# Editing an antibody Fv against a BrnT family toxin

A tryptophan on one of the target's helices is the landmark of this site, touched by both chains of the antibody. Beside it lie strands bearing aromatic and aliphatic side chains, bordered by arginines and lysines. The target is a bacterial toxin of the BrnT family, and the binder is an antibody Fv. All structures and outcomes described here are computed, and none comes from an experiment.

Target sequence: MRAISSIKWTEENVQHIARHGIRPEEVEEVCFNEDNVPFIRSGRENLHYVFGRTYSGRFLFVVAKFARHGEARVITARDMNTWEKNYFKKRGK

Starting design: VH: EVQLVQSGAEVKKPGSSVKVSCKASGYTFTEYFMNWVRQAPGQGLEWMGEIVPYDGKTFYAQKFQGRVTITADKSTSTAYMELSSLRSEDTAVYYCARGREPWNPWTGFAYWGQGTTVTVSS VL: DIQMTQSPSSLSASVGDRVTITCRISENTDDELAWYQQKPGKAPKLLIYAAKYLEDGVPSRFSGSGSGTDFTLTISSLQPEDFATYYCQHTNSIGPTFGQGTKLEIK

Predicted structure:
């Protein structure tokens, strides 16, 4: 069973990630990627951090809160920095 | 340029409360964790808690649970730390500190306020 | 309980010396370790983040290494302005924890 089953999109969070040049379908690619499974790390304050790749190979860092039934509510998304890419690659080994 | 400017020194009696402010500028206040760290004279650094100003959610070190309240005012880009039921061992310099990356809590604190000395004496 | 131990707790060295300071953490980490320099009366200054990445503006004589449970801060050629106390920091699910500090005195 995937850790994330669906994403709740609102006008607010779509516009928020657009400021980082990211589309909802790219976040969905990261969250639902079967070939490059995302790494999910729980944070404090009910935050979850999703490290993953789009189908085109873009490295995204997604911040979300989880609700019932595996629904993710995206707070923000951005490209990974150098440390985050290396961290993600280590986790995939 | 990122700046964190804290309120001035305070002298307090045991049993009272202190509220220290930290005014942030030069960055998007809501996208970074804000932390509070204290240092008693001659001692090491002690993390007290954090706030995410985006939604005001806080997380406190167990030692301070019940005595510390951290808040943020998005309209003034100012964080606050209030410590209640003060004791002499709460005498310390109190710092606000911001994370290095947006929404990333793991890369340490890249920016620090100048510190606020709080002295608790009878 | 997470225990963080810096070694040594203090040391003296001469200008030009190579200095190493270690930080041992009682649990395996994801290399989420930072190093700070603090001079008397001043706020800490971030030197190294994520175990090995040099913070902007920090002189290249500072470097970080290690992984898992054992981490090292190295100053390759000690300068007079490096007199300070150094702290390591690890962050996990219960929040940031600082080491007890290492006081570096210049002879």

Numbering runs sequentially along each chain, without a standard antibody scheme. Binder residues are marked heavy or light, and all others belong to the target. Each variant is built on, and compared with, the current lead, which at first is the starting design.

## Heavy F33Y and light D30Y

Heavy Phe33 in CDR-H1 rests against Leu47, and light Asp30 in CDR-L1 forms a salt bridge with Arg91. With tyrosine at both positions, the variant scores far below the starting design. Its pose is too uncertain to interpret. Either the lost charge pair or a hydroxyl added near a nonpolar surface could be responsible.

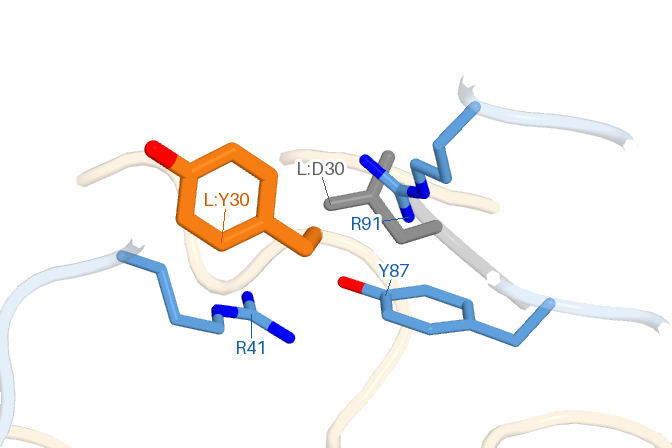
Light D30Y with target Arg41, Tyr87 and Arg91; in the close-ups, old side chains are gray, new ones orange and target residues blue. Here and below, any dashes link polar atoms that lie close in one sampled model; a bond that most other predictions lack is treated as absent in the text.

## Heavy N104I/W106I

In CDR-H3, heavy Asn104 hydrogen-bonds to Glu84, while heavy Trp106 lies against Arg41, Tyr49, Phe51, Phe61 and Trp83. Changing both to isoleucine weakens the modelled interaction.

Heavy Ile104 now reaches Phe51, Phe61 and Trp83, and heavy Ile106 meets Trp83 and Tyr87. Heavy Glu101 gains contact with Trp83 but comes near the like-charged Glu84. The loop appears to rearrange, probably without making up for the broad indole ring and the lost hydrogen bond.

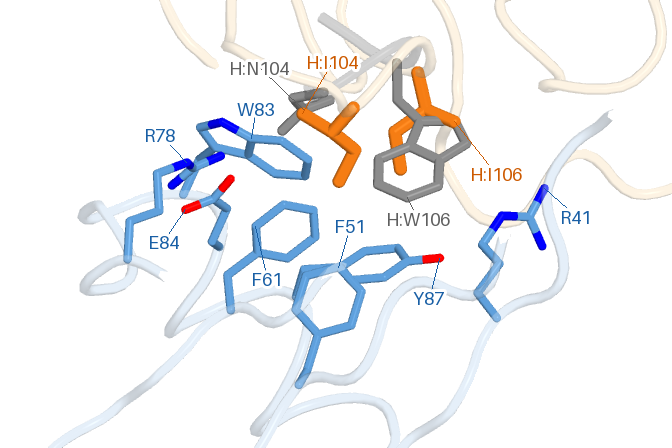
Heavy N104I/W106I among target Arg41, Phe51, Phe61, Trp83, Glu84 and Tyr87.

## Heavy W103K

Heavy Trp103 in CDR-H3 covers a largely nonpolar strand patch made of Leu47, Val63, Ile75 and Thr76. Lysine here is computed to be highly unfavorable, and no reliable pose emerges. A slim, charged side chain is likely a poor substitute for a large ring on this surface.

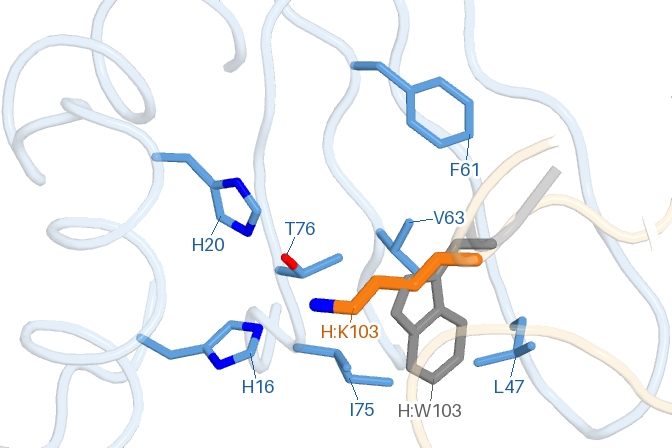
Heavy W103K laid onto the earlier design's pose, with target Leu47, Val63, Ile75 and Thr76.

## Heavy W106M and light D30V

Methionine replaces heavy Trp106 in the aromatic cluster around Phe51, and valine replaces light Asp30, the partner of Arg91. The modelled interaction becomes much weaker, and the Fv cannot be placed with confidence. Methionine lacks a flat aromatic face and valine lacks a charge, so either edit may contribute.

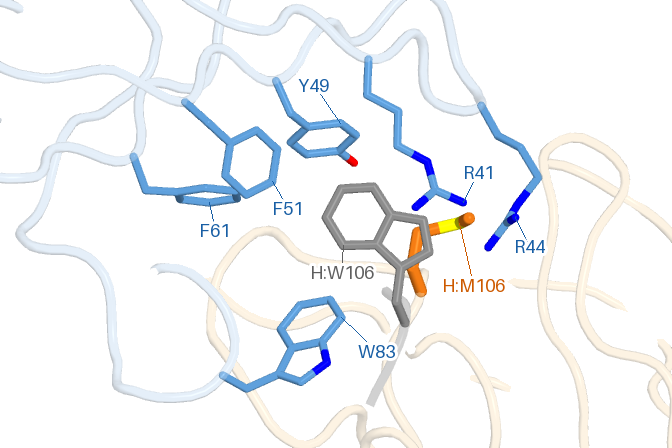
Heavy W106M laid onto the earlier design's pose, with target Arg41, Tyr49, Phe51, Phe61 and Trp83.

## Heavy F33H

Histidine takes the place of heavy Phe33 beside Leu47. This variant scores below the starting design and has no dependable pose. A smaller, more polar ring may suit the neighboring leucine less well.

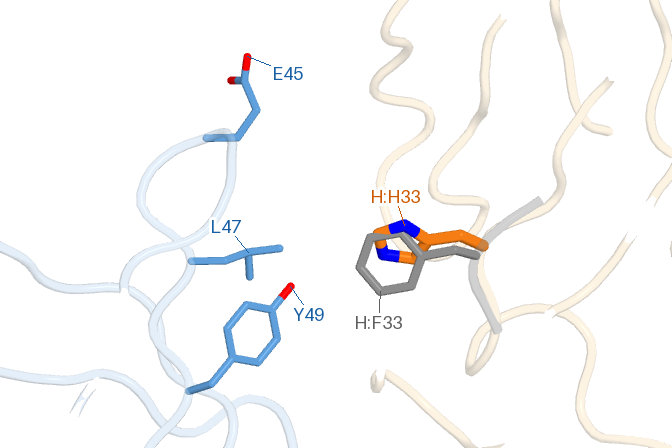
Heavy F33H near target Glu45, Leu47 and Tyr49.

## Light D30E/D31E

Light Asp30 and light Asp31 pair with Arg91 and Lys90, respectively, on the helix that carries Trp83. Lengthening both to glutamate strengthens the modelled interaction, and the variant becomes the current lead.

Both salt bridges persist, and light Tyr49 gains contact with Trp83. The extra methylene groups may let the carboxylates reach their partners more comfortably, although neither edit is tested alone.

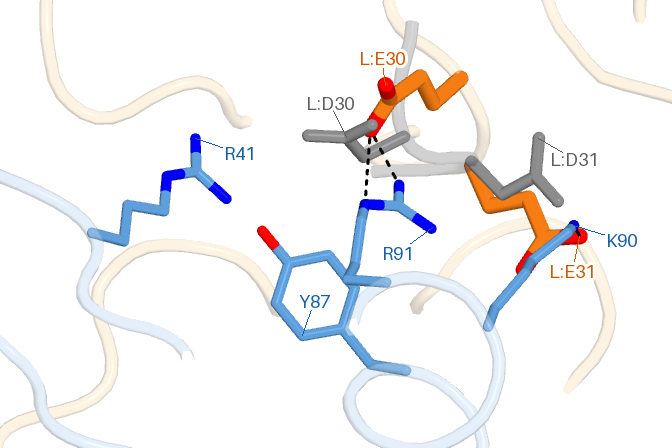
Light D30E/D31E with target Tyr87, Lys90 and Arg91.

## Heavy N104S/P105Y

In the current lead, heavy Asn104 touches Trp83 and hydrogen-bonds to Glu84, while heavy Pro105 sits against Tyr49. Serine and tyrosine in their places are computed to be unfavorable.

Heavy Ser104 keeps no consistent contact, and heavy Tyr105 leans on Arg44. Despite a new backbone hydrogen bond to Tyr49, heavy Trp103 loses Thr76. Heavy Trp106 also loses Phe61, and heavy Pro102 its bond to Arg78. Removing a rigid proline and shortening its neighbor plausibly reshapes CDR-H3.

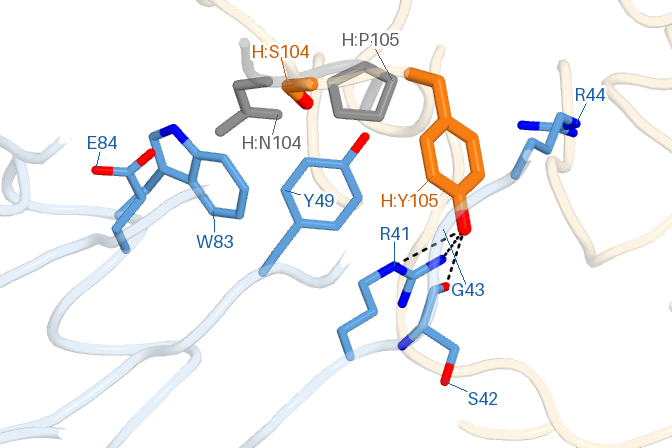
Heavy N104S/P105Y with target Arg44, Tyr49, Trp83 and Glu84.

## Light E30F/N92H

Light Glu30 pairs with Arg91, and light Asn92 in CDR-L3 only grazes Arg41. Phenylalanine and histidine at these positions score far below the current lead, leaving the pose unresolved. Losing the acid opposite Arg91 is a plausible cause, but the histidine may share the cost.

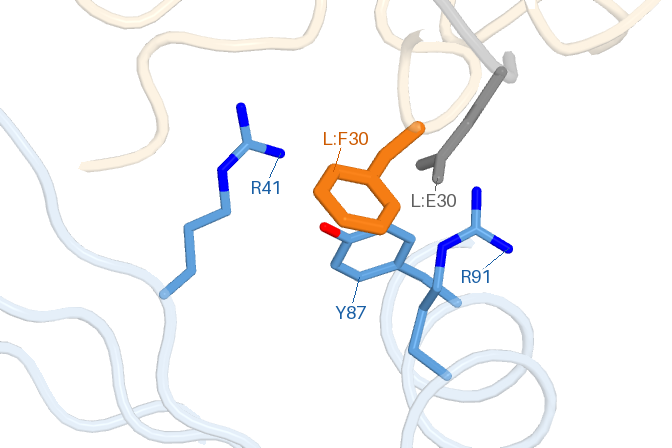
Light E30F near target Arg41, Tyr87 and Arg91.

## Heavy P102I

Heavy Pro102 in CDR-H3 hydrogen-bonds to Arg78 through its backbone. Isoleucine leaves the modelled interaction essentially unchanged, and the edit is not kept. The bond survives and the new side chain lies against Arg78. A contact made by the backbone probably leaves some freedom in the choice of side chain.

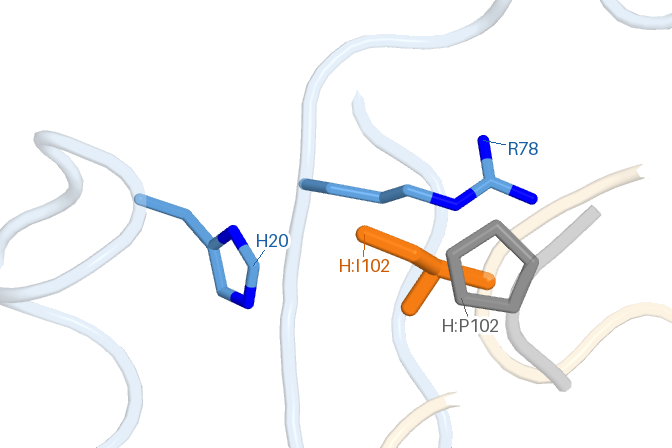
Heavy P102I with target His20 and Arg78.

## Heavy T107N and light E30M

Heavy Thr107 in CDR-H3 touches Trp83, and light Glu30 holds the salt bridge to Arg91. The change to asparagine and methionine, respectively, is computed to be unfavorable.

Heavy Asn107 still meets Trp83, but light Tyr49 no longer does. Light Met30 lies along Tyr87 and Arg91 with no charge to offer. This suggests that nonpolar contact does not replace the ion pair, though the heavy edit may also matter.

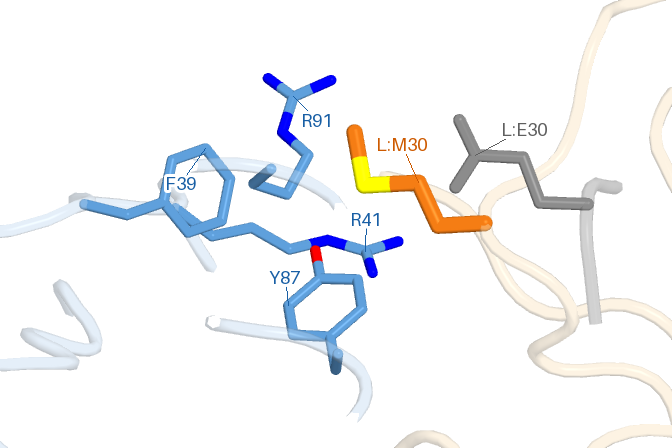
Light E30M with target Phe39, Arg41, Tyr87 and Arg91.

## Light Y53R/N92F

Light Tyr53 in CDR-L2 rests on Trp83 and hydrogen-bonds to Asn86, whereas light Asn92 has only its marginal contact with Arg41. With arginine and phenylalanine in their places, the modelled interaction weakens sharply and no credible pose is found. Arginine removes an aromatic partner of Trp83 and brings positive charge toward an already basic helix, which may explain the drop. The phenylalanine's share is unknown.

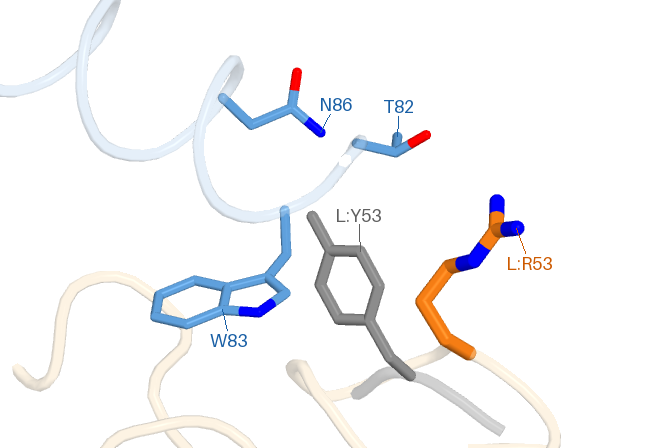
Light Y53R beside target Thr82, Trp83 and Asn86.

## Heavy F33L and light E32Q

In the current lead, heavy Phe33 just brushes Leu47 and Tyr49, and light Glu32 in CDR-L1 forms a salt bridge with Arg41. Leucine and glutamine at these positions score below the current lead.

Heavy Leu33 makes no lasting contact, light Gln32 touches Trp83 instead of pairing with Arg41, and heavy Trp106 loses Phe61. Because Arg41 also flanks heavy Trp106, neutralizing its partner might disturb the aromatic cluster, as might the smaller leucine.

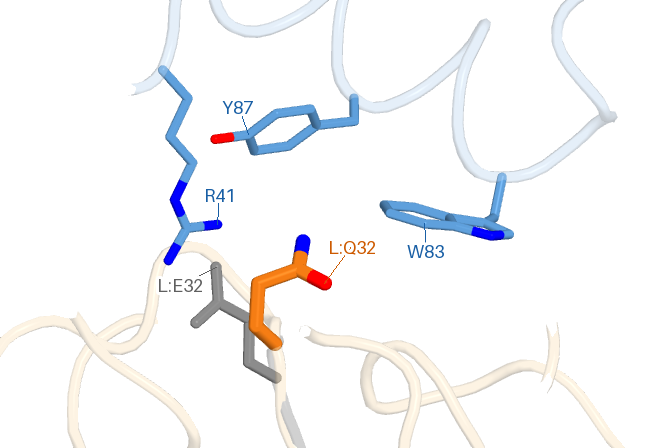
Light E32Q with target Arg41, Trp83 and Tyr87.

## Light N92Y

Light Asn92, which scarcely reaches Arg41, changes to tyrosine. The edit is computed to be favorable and joins the current lead.

Light Tyr92 lies against Arg44 and hydrogen-bonds to its backbone. A long ring with a polar tip seems able to span a gap that asparagine cannot. Histidine and phenylalanine were tried here only alongside other edits, so they do not establish that the hydroxyl is required.

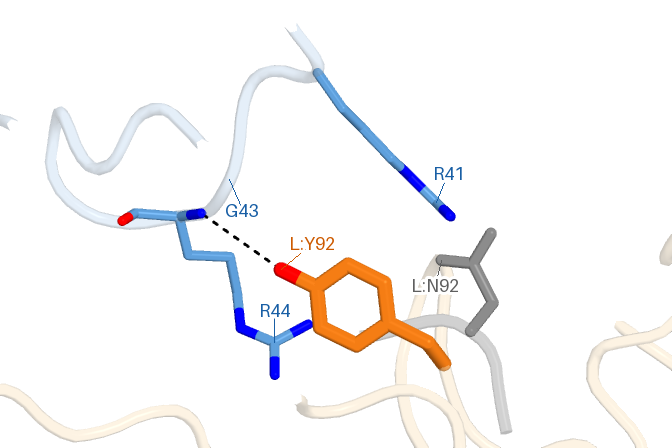
Light N92Y with target Arg41, Gly43 and Arg44.

## Heavy E31D/E101D

Heavy Glu31 in CDR-H1 hydrogen-bonds to His16, and heavy Glu101 in CDR-H3 both touches and hydrogen-bonds to Asn81. Shortened to aspartate at both positions, the variant scores above the current lead and replaces it.

Heavy Asp101 keeps the bond to Asn81, while heavy Asp31 only skims His16 and Arg19. The contacts do not explain the gain, and it cannot be assigned to either edit.

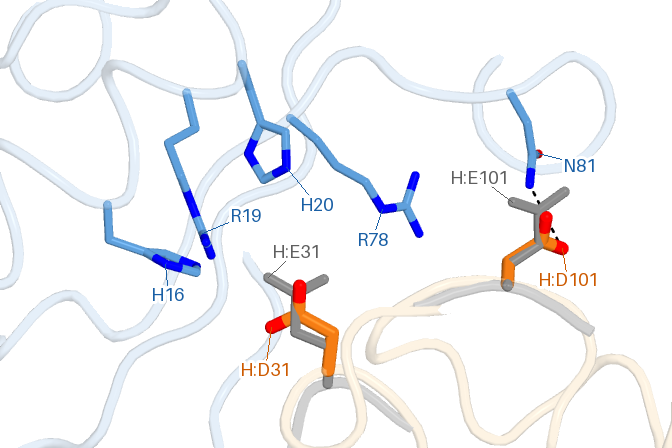
Heavy E31D/E101D with target His16, Arg19, Arg78 and Asn81.

## Heavy E50S/Y54F

In CDR-H2, heavy Glu50 lies against Arg44 and forms a salt bridge with it, and heavy Tyr54 rests on Ile75. Serine and phenylalanine here are computed to be strongly unfavorable.

Heavy Phe54 retains Ile75, but heavy Ser50 has no stable partner. Light Ser93 also loses its backbone hydrogen bond to Arg44, while light Tyr92 gains one to Arg41. Disruption around Arg44 is the likelier cause, although the missing tyrosine hydroxyl could contribute.

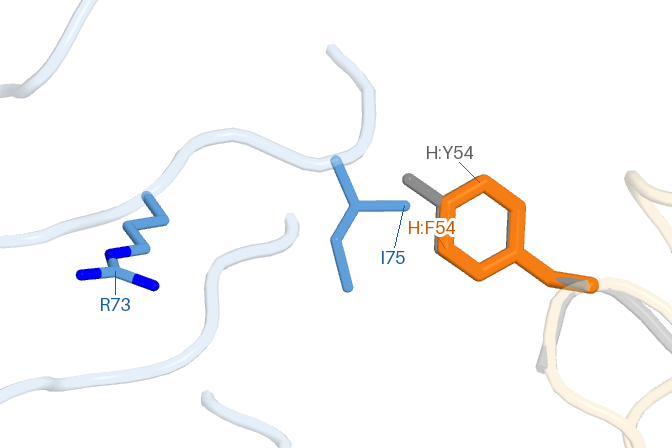
Heavy Y54F near target Arg73 and Ile75.

## Heavy V52I

Heavy Val52 in CDR-H2 has no persistent contact with the target. Isoleucine scores level with the current lead and is not adopted. It makes only glancing contact with Leu47, probably too little to matter.

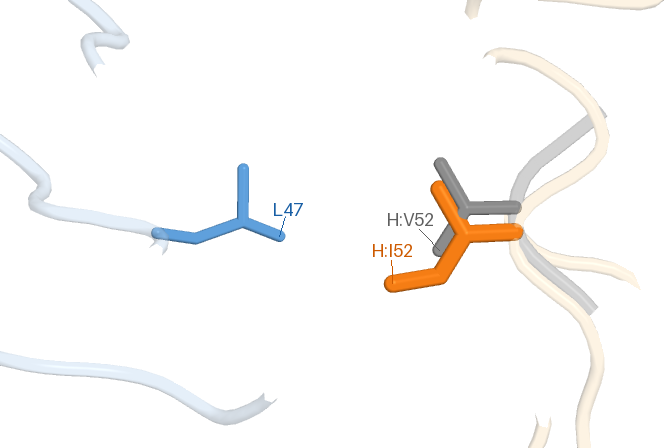
Heavy V52I near target Leu47.

## The final design and the preferences of the site

The best design combines heavy E31D/E101D with light D30E/D31E/N92Y. It scores far above the starting design, and its interface is predicted with moderate confidence.

Final design: VH: EVQLVQSGAEVKKPGSSVKVSCKASGYTFTDYFMNWVRQAPGQGLEWMGEIVPYDGKTFYAQKFQGRVTITADKSTSTAYMELSSLRSEDTAVYYCARGRDPWNPWTGFAYWGQGTTVTVSS VL: DIQMTQSPSSLSASVGDRVTITCRISENTEEELAWYQQKPGKAPKLLIYAAKYLEDGVPSRFSGSGSGTDFTLTISSLQPEDFATYYCQHTYSIGPTFGQGTKLEIK

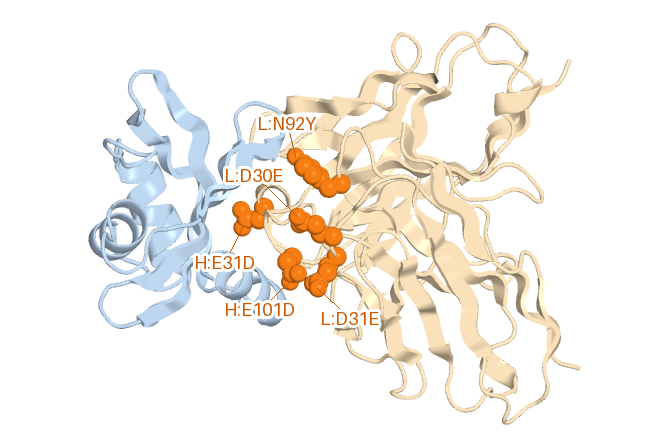
The whole final complex, with the target pale blue, the binder pale orange and side chains that differ from the start shown as orange spheres.

The predictions favor an aromatic core in CDR-H3, with heavy Trp103 on the Leu47 and Ile75 patch and heavy Trp106 among Tyr49, Phe51, Phe61 and Trp83. They also favor keeping heavy Asn104 and Pro105 between these rings, heavy Phe33 beside Leu47, and light Tyr53 on Trp83. Tyrosine is preferred to asparagine at light 92, although its contacts with Arg44 are not evident in the final model.

Around this core, the predictions favor acids facing the target's basic residues: light Glu30 for Arg91, light Glu31 for Lys90, light Glu32 for Arg41 and heavy Glu50 for Arg44. Preferred length varies by location, with glutamates at light 30 and 31 but aspartates at heavy 31 and 101, each tested only as a pair. Heavy 52 and 102 accept isoleucine without predicted benefit.

The predictions argue against shrinking either tryptophan, putting charge on the nonpolar patch, or neutralizing the salt-bridging acids. The evidence is most direct for heavy Trp103 and heavy Phe33, since the other unfavorable edits come in pairs.